# Reading an antibody interface on a MarR family regulator

A tyrosine sits beside an arginine in a loop of the target, a MarR family transcriptional regulator from Microbacteriaceae, offering both an aromatic face and a hydrogen-bonding hydroxyl. The site also takes in acidic loop residues, leucines on strands and a polar stretch of helix.

Target sequence: MDTLPQVDALRGVSRSAFGQSYRLELMLAIARSEDGLCTLTELAQQTGVAMSSLQRPFQSLVDVGLISPVPDADSRYRYFLRNPSAAWTWAVELASAAQAR

Starting antibody Fv: VH: DVQLQESGPSLVKPSQTLSLTCSVTGDSIAGKIWSWIRKFPGNRLEYMGYVYTEDISYYNPSLKSRISITRDTSKNQYYLDLNSVTTEDTATYYCANNDLDYWGQGTLVTVSA VL: DIVLTQSPATLSVTPGNSVSLSCRASQSVDKYLHWYQQKSHESPRLLIKFATELVSGIPSRFSGSGSGTDFTLSINSVETEDFGMYFCQQSVIRPRTFGGGTKLEIK

Predicted structure:
């Protein structure tokens, strides 16, 4: 079976929960980081979503404090730290709900 | 400007632990990511990993069971420990900043009986 | 891991001639491919970032091109100071990986 309808359901739930199509996929990828550090380039590769489509939801996560920039300024390796939050668990629950649709 | 300098033994016996220190001057190591890289005799470079905090480090999966990278902010130093070395670990070891644009001079470590 | 394959392994050139060095990635790295030079007894030196951006202080005879999986470092009119090793490096996903290198040597 093609997984495209499941991706559409995930994005539909993401729009309902956050107003952003790609935010849920992005949060799931960040939640899976082993050391809690992430970069936008790595997340784009992991999700298969164009980086331009991830910039707004990524900034939203920074703005609400779910991820924080590491103050180690260079344009090539801009790491962000995943902060502890129930939001990560909720993202997994939302993905499960999307799958049941 | 940031300067990095590796120090440690140049000869290590097989099965022992290779331990190196990187001393950083010109910047504090706190709040930043610091790297170890090695270059094998055939000119192959391998990114070994980094340290960010006492709780956050990254290790190349090829080394994960054998490697530890730690830091001491009071000494402004960070460290490489590579366990159970073999002759295949003979390499020049470099410390470097996160962006890999400031490197130490490198230190050759030979693993030999 | 993303494998970066550099060719040729060795390139012999007479000073004054131009050369191109190849780097091929096992999967797309978009523009996140960087070039380093390492001369004998020195640490690596960043030349090109993001495939095409010349680093401040690097001579304009160096240039980079490509995106995705195929990348080229070009040196117009090679000078004697340019001999040494050249490595490509990707910054898309961890672990960061380097190519196997191209040795540029005098013919």
């Amino acid at each position: 079976m093609d997984t495209l309808p499941q991706v559409d359901a995930l994005r539909g739930v993401s729009r309902s929960a956050f107003g952003q199509s790609y935010r849920l996929e992005l949060m799931l990828a960040i939640a899976r980081s082993e050391d809690g550090l992430c970069t936008l380039t790595e997340l784009a590769q992991q999700t298969g979503v164009a980086m331009s489509s991830l910039q707004r939801p990524f900034q939203s996560l920074v703005d609400v404090g779910l991820i924080s920039p590491v103050p180690d300024a260079d344009s090539r390796y801009r790491y962000f730290l995943r902060n502890p939050s129930a939001a990560w668990t909720w993202a997994v629950e939302l993905a499960s709900a999307a799958q049941a649709r | 400007d940031v300067q990095l300098q590796e120090s440690g033994p140049s000869l290590v016996k097989p099965s022992q632990t290779l331990s190196l220190t990187c001393s950083v001057t010109g910047d504090s190591i706190a709040g930043k990511i610091w790297s170890w890289i090695r270059k094998f005799p055939g000119n192959r470079l391998e990114y070994m990993g980094y340290v960010y905090t006492e709780d956050i480090s990254y290790y190349n999966p090829s080394l994960k069971s054998r490697i530890s990278i730690t830091r001491d902010t009071s000494k402004n130093q960070y460290y490489l420990d590579l366990n159970s070395v073999t002759t295949e670990d003979t390499a020049t070891y470099y410390c470097a900043n996160n962006d890999l644009d400031y490197w130490g001079q490198g230190t050759l470590v030979t693993v030999s009986a | 891991d993303i494998v970066l394959t550099q060719s040729p392994a060795t390139l012999s050139v007479t000073p004054g001639n131009s050369v191109s060095l190849s780097c091929r990635a096992s999967q797309s790295v978009d523009k996140y491919l960087h070039w380093y030079q390492q001369k004998s007894h020195e640490s690596p030196r960043l030349l090109i970032k993001f495939a095409t951006e010349l680093v401040s202080g690097i001579p304009s005879r160096f240039s980079g091109s490509g995106s995705g999986t195929d990348f080229t470092l070009s040196i117009n009119s090679v000078e004697t100071e340019d001999f040494g090793m050249y490595f490509c490096q990707q910054s898309v996903i961890r672990p960061r990986t380097f190519g196997g290198g191209t040795k540029l040597e005098i013919k």

Nothing here was measured: all structures and effects on binding are computed. Binder residues carry the label VH or VL, and unlabelled residues belong to the target. Numbering runs sequentially along each chain. Each candidate is built on, and compared with, the best design so far, called the baseline.

## 1. VH 50 and 98

What happens on changing VH tyrosine 50 to methionine and VH asparagine 98 to isoleucine?

The candidate is a poorer predicted binder, so the start remains the baseline. In CDR-H2, VH Tyr50 hydrogen-bonds to Asp35 and lies against Leu37 and Tyr79, while VH Asn98 in CDR-H3 bonds to the Tyr77 backbone. Both replacements simply rest on Tyr79. Nonpolar contact seems a poor exchange for those hydrogen bonds.

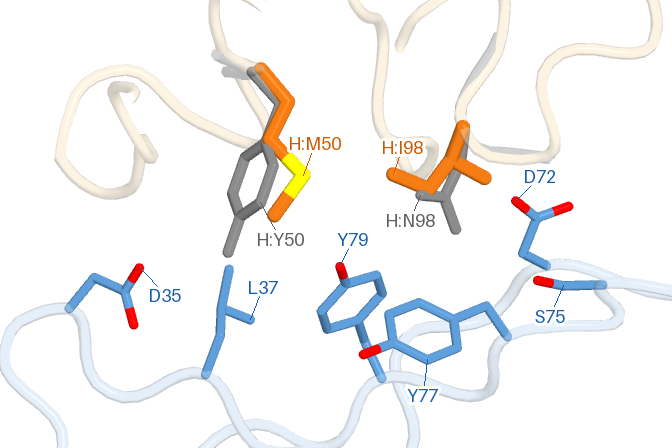
VH tyrosine 50 to methionine and VH asparagine 98 to isoleucine near Asp35, Tyr77 and Tyr79, with old side chains gray, new ones orange and target residues blue. Dashes in these pictures mark polar contacts in a single prediction; some don't hold up in repeat predictions, and the text doesn't count them.

## 2. VL 49 and 94

Does it matter which positive residue is used, as in VL lysine 49 to arginine with VL arginine 94 to lysine?

The exchange is computed to be favorable and becomes the baseline. In CDR-L3, VL Lys94 keeps the arginine's salt bridge to Asp35 and its bond to the Leu37 backbone, but gives up Glu42 and Tyr79. In the framework, VL Arg49 puts its charge near Arg76, which the lysine leaned against. Neither change obviously explains the gain, though a new salt bridge from VH Lys32 to Asp74 may contribute.

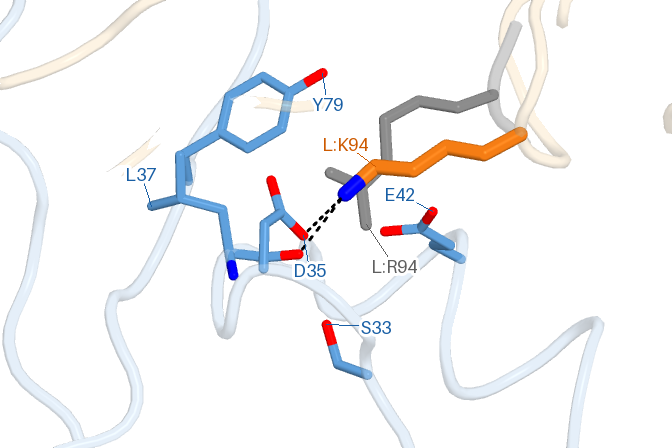
VL arginine 94 to lysine, with Asp35, Leu37, Glu42 and Tyr79.

## 3. VH 58 and VL 91

How does VH tyrosine 58 to proline fare alongside VL serine 91 to asparagine?

This is a far poorer predicted binder, and both edits are dropped. VL Asn91 touches and hydrogen-bonds to Tyr77 as the serine does, and VH Pro58 makes fuller contact with Asp35 than the tyrosine. Apart from a lost bond between the VL Ser28 backbone and Gln45, the contacts explain little. Proline may strain the local backbone.

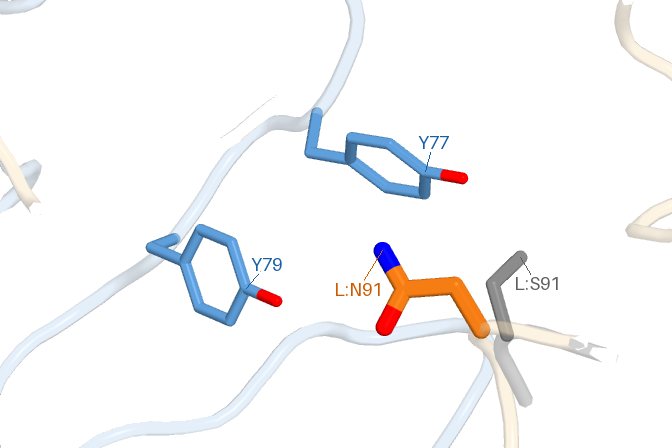
VL serine 91 to asparagine beside Tyr77 and Tyr79.

## 4. VH 50 and VL 53

What comes of VH tyrosine 50 to tryptophan together with VL glutamate 53 to tyrosine?

The pair is computed to be unfavorable, leaving the baseline in place. VH Trp50 covers Leu37 and Tyr79 but lacks the hydrogen bond to Asp35. In CDR-L2, VL Glu53 forms a salt bridge with Arg76, whereas the neutral tyrosine finds no lasting partner. New contacts with Pro71 and Asp72 apparently fail to repay these polar losses.

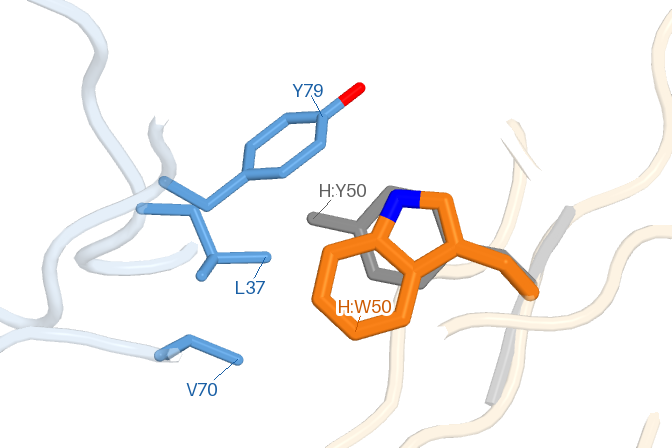
VH tyrosine 50 to tryptophan near Leu37, Val70 and Tyr79, with the old binder laid onto the new pose.

## 5. VH 52, VL 34 and VL 94

What follows from VH tyrosine 52 to valine, VL histidine 34 to isoleucine and VL lysine 94 to valine?

Predicted binding is far poorer, and the candidate is set aside. It cannot be placed reliably on the target, so only the old contacts offer clues. VH Tyr52 lies across Leu37 and Val70, VL His34 hydrogen-bonds to Tyr77, and VL Lys94 pairs with Asp35. Aliphatic side chains supply no ring, hydrogen bond or charge, and any of these losses could matter.

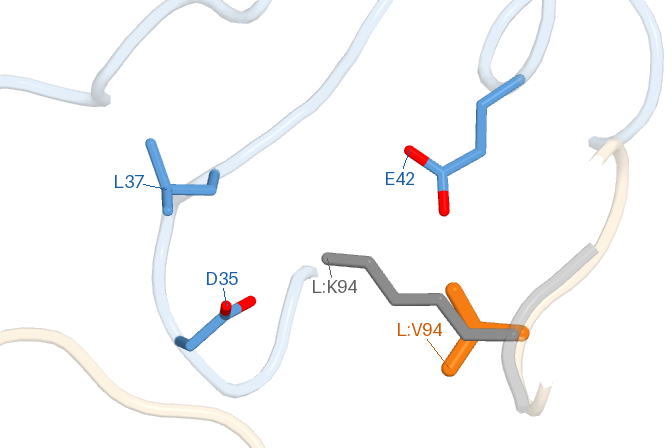
VL lysine 94 to valine near Asp35, Leu37 and Glu42, with the variant laid onto the earlier design's pose.

## 6. VH 32 and VL 49

Where do VH lysine 32 to arginine and VL arginine 49 to glutamine take the design?

They are computed to be strongly unfavorable and are not kept. VH Arg32 preserves the salt bridges to Asp72 and Asp74, though not the lysine's close fit against Asp72. VL Gln49 replaces a like-charge encounter with a hydrogen bond to Arg76, whose salt bridge moves from VL Glu53 to VH Asp99. These reasonable-looking contacts do not explain so large a setback.

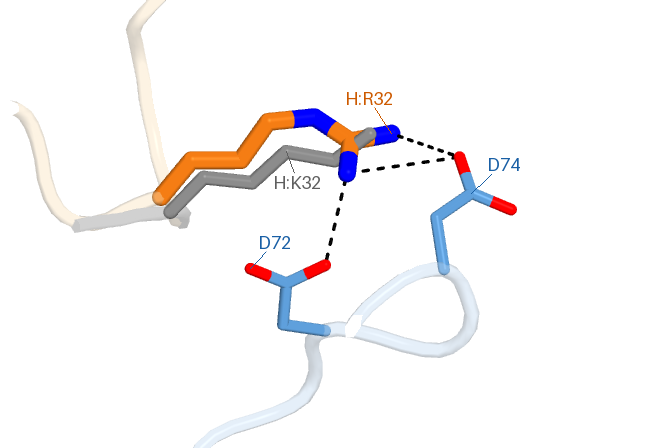
VH lysine 32 to arginine beside Asp72 and Asp74.

## 7. VL 49 and 50

What if VL arginine 49 to glutamine comes with VL phenylalanine 50 to asparagine?

The result is a poorer predicted binder, and the baseline stands. VL Gln49 again settles against Arg76, but VL Asn50 only grazes that residue, where the phenylalanine ring meets both Arg76 and Tyr77. Losing this broad surface is a plausible cost. The links from VL His34 to Tyr77 and from VH Lys32 to Asp74 also disappear.

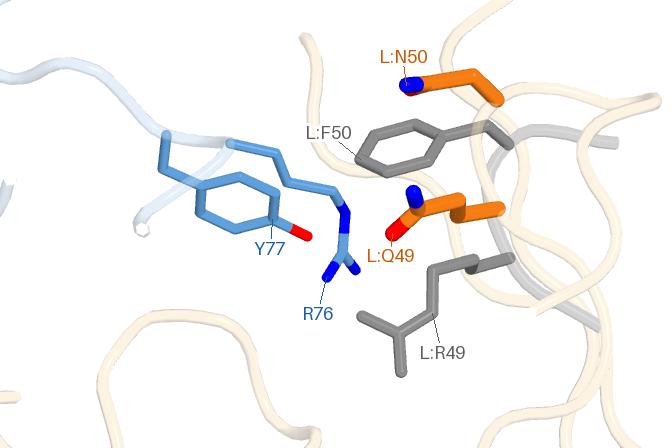
VL phenylalanine 50 to asparagine and VL arginine 49 to glutamine, with Arg76 and Tyr77.

## 8. VH 52 and 98

How does the design respond to VH tyrosine 52 to valine and VH asparagine 98 to serine?

It becomes a far poorer predicted binder, so neither edit is retained. No dependable bound arrangement emerges. In the baseline, VH Asn98 only brushes Ser75, Tyr77 and Tyr79, while VH Tyr52 spans Leu37 and Val70. The missing ring is therefore the likelier cause, although the pair does not isolate it.

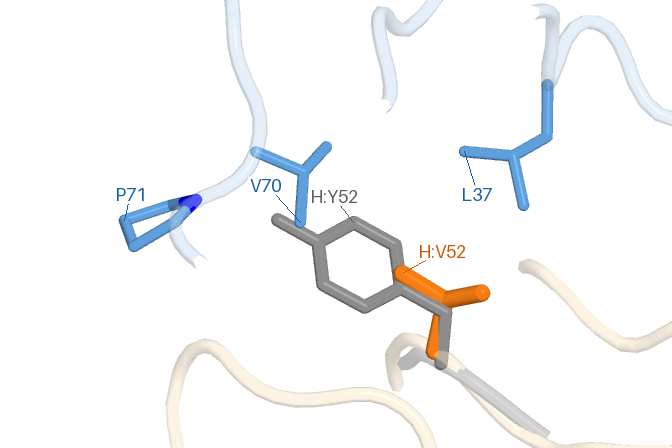
VH tyrosine 52 to valine, with Leu37, Val70 and Pro71.

## 9. VH 50, VH 58 and VL 28

What is the effect of VH tyrosine 50 to serine, VH tyrosine 58 to serine and VL serine 28 to glycine?

Together they are computed to be unfavorable, and the baseline is unchanged. VH Ser50 no longer reaches Asp35 or Leu37. VH Ser58 gains a hydrogen bond to Asp35, which its predecessor hardly meets, but this seems insufficient compensation. VL Gly28 keeps the bond to Gln45, which is made by the backbone and needs no side chain.

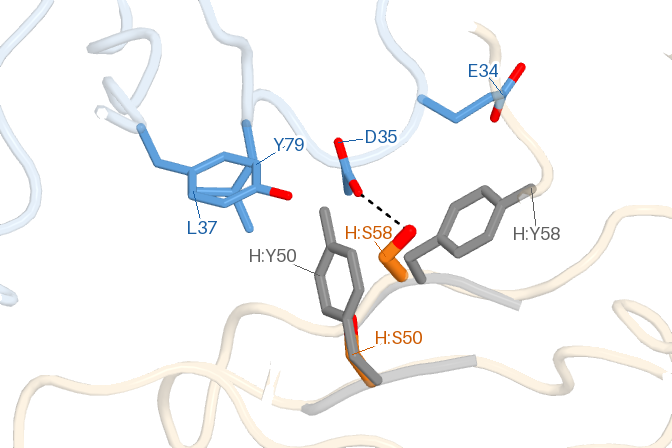
VH tyrosine 50 to serine and VH tyrosine 58 to serine near Glu34, Asp35, Leu37 and Tyr79.

## 10. VH 56 and VL 92

What do VH isoleucine 56 to valine and VL valine 92 to isoleucine do together?

They give a better predicted binder, which becomes the baseline. VH Val56, a carbon smaller, still nestles against Leu37 and Leu81. VL Ile92, a carbon larger, still meets Thr41 and Gln45 on the helix. With the partners unchanged, a finer steric fit is a possible reason, but neither edit can be credited alone.

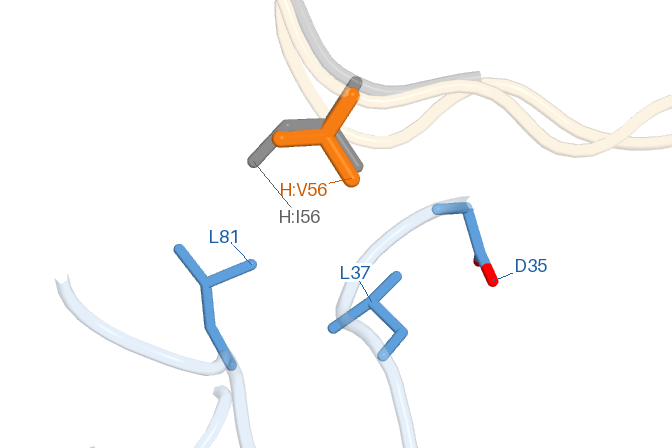
VH isoleucine 56 to valine, with Asp35, Leu37 and Leu81.

## 11. VL 92 and 94

How does VL isoleucine 92 to aspartate combine with VL lysine 94 to arginine?

The combination is computed to be strongly unfavorable and is discarded. Its position on the target is too uncertain to show what becomes of the contacts with the helix and Asp35. Since VL Arg94 engages the target in the starting design, suspicion falls on VL Asp92. It puts a negative charge where a nonpolar side chain rests on Thr41 and Gln45, near acidic Glu42.

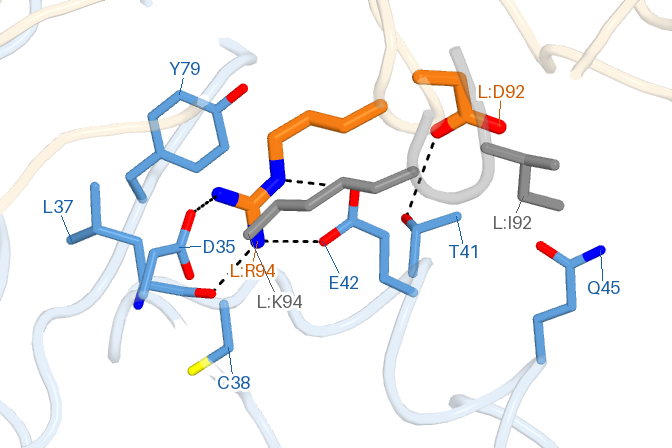
VL isoleucine 92 to aspartate and VL lysine 94 to arginine, with Asp35, Thr41, Glu42 and Gln45.

## 12. VH 50, VH 57 and VL 93

What results from VH tyrosine 50 to histidine, VH serine 57 to alanine and VL isoleucine 93 to leucine?

This candidate is a better predicted binder, and all three edits enter the baseline. VH His50 gives up Leu37 but keeps the hydrogen bond to Asp35 that methionine, tryptophan and serine all lose, suggesting that the bond matters more than bulk. VH Ala57, like the serine, only skims Asp35. VL Leu93 extends its contact from Gln45 to Gln46 as well, and neighboring VL Lys94 gains a salt bridge to Glu42. Any of these changes may contribute.

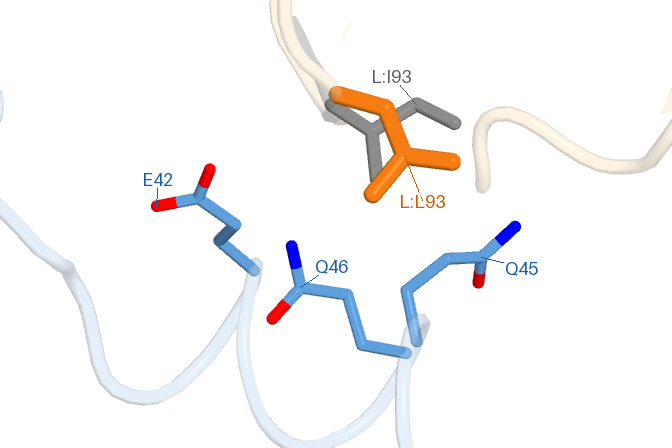
VL isoleucine 93 to leucine beside Glu42, Gln45 and Gln46.

## 13. VL 32 and 96

What about VL tyrosine 32 to threonine with VL arginine 96 to serine?

A far poorer predicted binder results, and the baseline holds. In CDR-L1, VL Tyr32 presses against Thr41 and hydrogen-bonds to it, while the short threonine scarcely reaches it. VL Ser96 loses only the arginine's glancing contact with Tyr77 and Tyr79. The tyrosine looks like the greater loss, though the links from VH Lys32 to Asp74 and VH Asp99 to Ser75 vanish too.

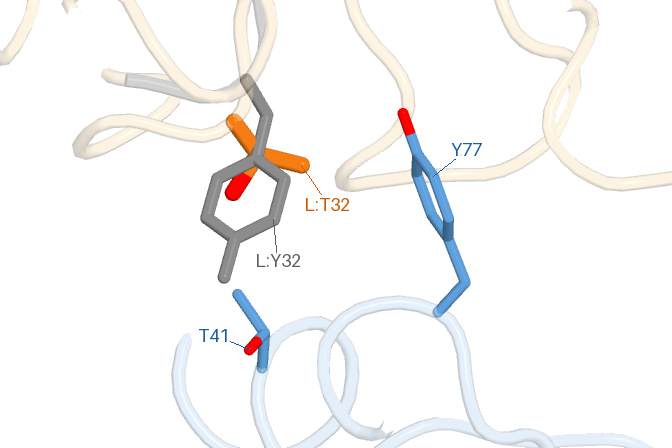
VL tyrosine 32 to threonine, with Thr41 and Tyr77.

## 14. VH 99, VL 32 and VL 50

How do VH aspartate 99 to serine, VL tyrosine 32 to threonine and VL phenylalanine 50 to lysine turn out?

The set is computed to be strongly unfavorable, and none is carried forward. VH Asp99 hydrogen-bonds to Ser75 and the Arg76 backbone, whereas serine retains only its contact with Tyr77. VL Thr32 again makes only faint contact with Thr41. VL Lys50 swaps the ring against Arg76 and Tyr77 for a positive side chain ill suited to an arginine neighbor. The damage is probably shared.

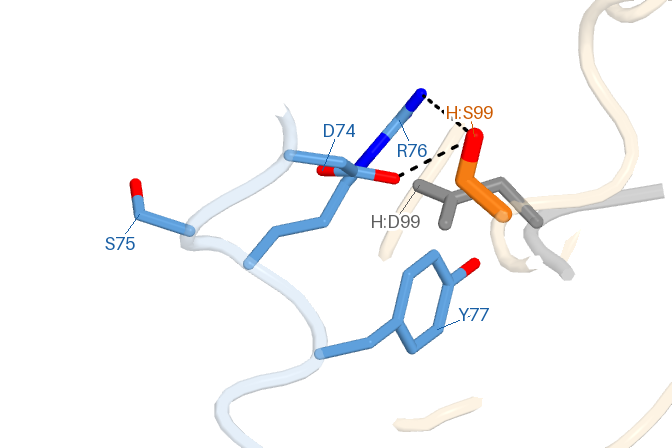
VH aspartate 99 to serine near Asp74, Ser75, Arg76 and Tyr77.

## 15. VH 52, VH 56 and VL 93

What happens with VH tyrosine 52 to arginine, VH valine 56 to isoleucine and VL leucine 93 to isoleucine?

The candidate is a far poorer predicted binder and does not replace the baseline. No trustworthy complex is obtained. Both isoleucines are accommodated in earlier baselines, VH Ile56 on Leu37 and Leu81 and VL Ile93 on Gln45. That points toward VH Arg52, which would bring a charge to the nonpolar surface of Leu37 and Val70.

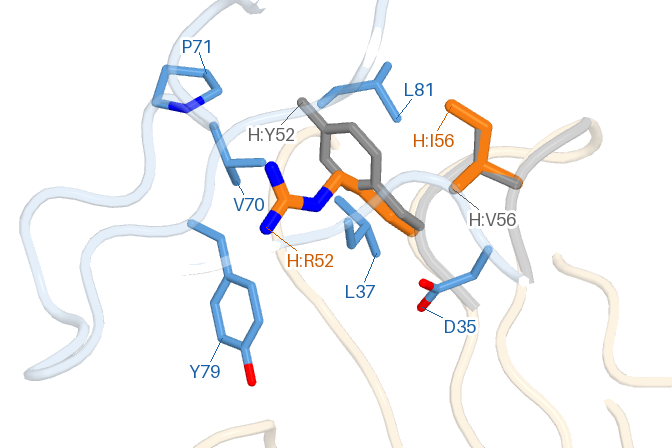
VH tyrosine 52 to arginine and VH valine 56 to isoleucine near Leu37, Val70 and Leu81, with the variant laid onto the earlier design's pose.

## What the target asks of a binder

Candidate 12 is the best overall, a far better predicted binder than the start, with a confidently modelled interface. It accumulates VH His50, VH Val56, VH Ala57, VL Arg49, VL Ile92, VL Leu93 and VL Lys94.

Final sequence: VH: DVQLQESGPSLVKPSQTLSLTCSVTGDSIAGKIWSWIRKFPGNRLEYMGHVYTEDVAYYNPSLKSRISITRDTSKNQYYLDLNSVTTEDTATYYCANNDLDYWGQGTLVTVSA VL: DIVLTQSPATLSVTPGNSVSLSCRASQSVDKYLHWYQQKSHESPRLLIRFATELVSGIPSRFSGSGSGTDFTLSINSVETEDFGMYFCQQSILKPRTFGGGTKLEIK

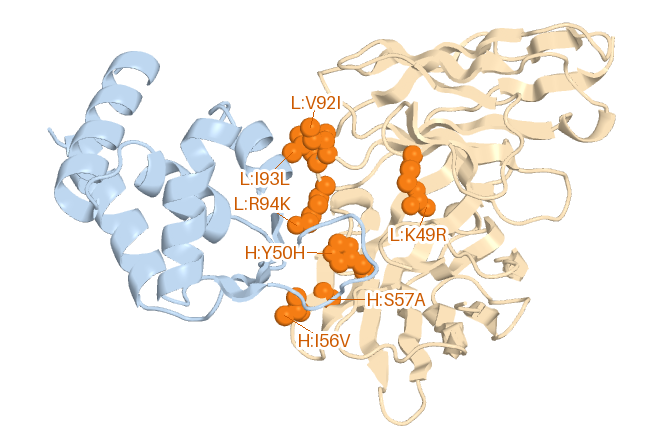
The whole final complex, with the target pale blue, the binder pale orange and side chains that differ from the start as orange spheres.

Because every candidate combines edits, preferences at single positions are inferences. Over Leu37, Val70 and Leu81, the predictions favor a tyrosine ring at VH 52 and a compact nonpolar residue at VH 56. Around Asp35, they favor a hydrogen-bonding side chain at VH 50, such as histidine, and a lysine at VL 94 that can also reach Glu42. Along the helix, they favor tyrosine at VL 32 and aliphatic residues at VL 92 and VL 93.

For the loop from Asp72 to Tyr77, the favored design keeps VH Lys32 by the aspartates, VL Glu53 paired with Arg76, an aromatic ring at VL 50, and hydrogen bonds from VH Asp99, VL His34 and VL Ser91.

The predictions argue against removing the rings at VH 52, VL 32 or VL 50, losing the bond from VH 50 to Asp35, or placing an acid at VL 92. Proline at VH 58 and glutamine at VL 49 also call for caution, since they appear only in poorer predicted binders despite plausible contacts.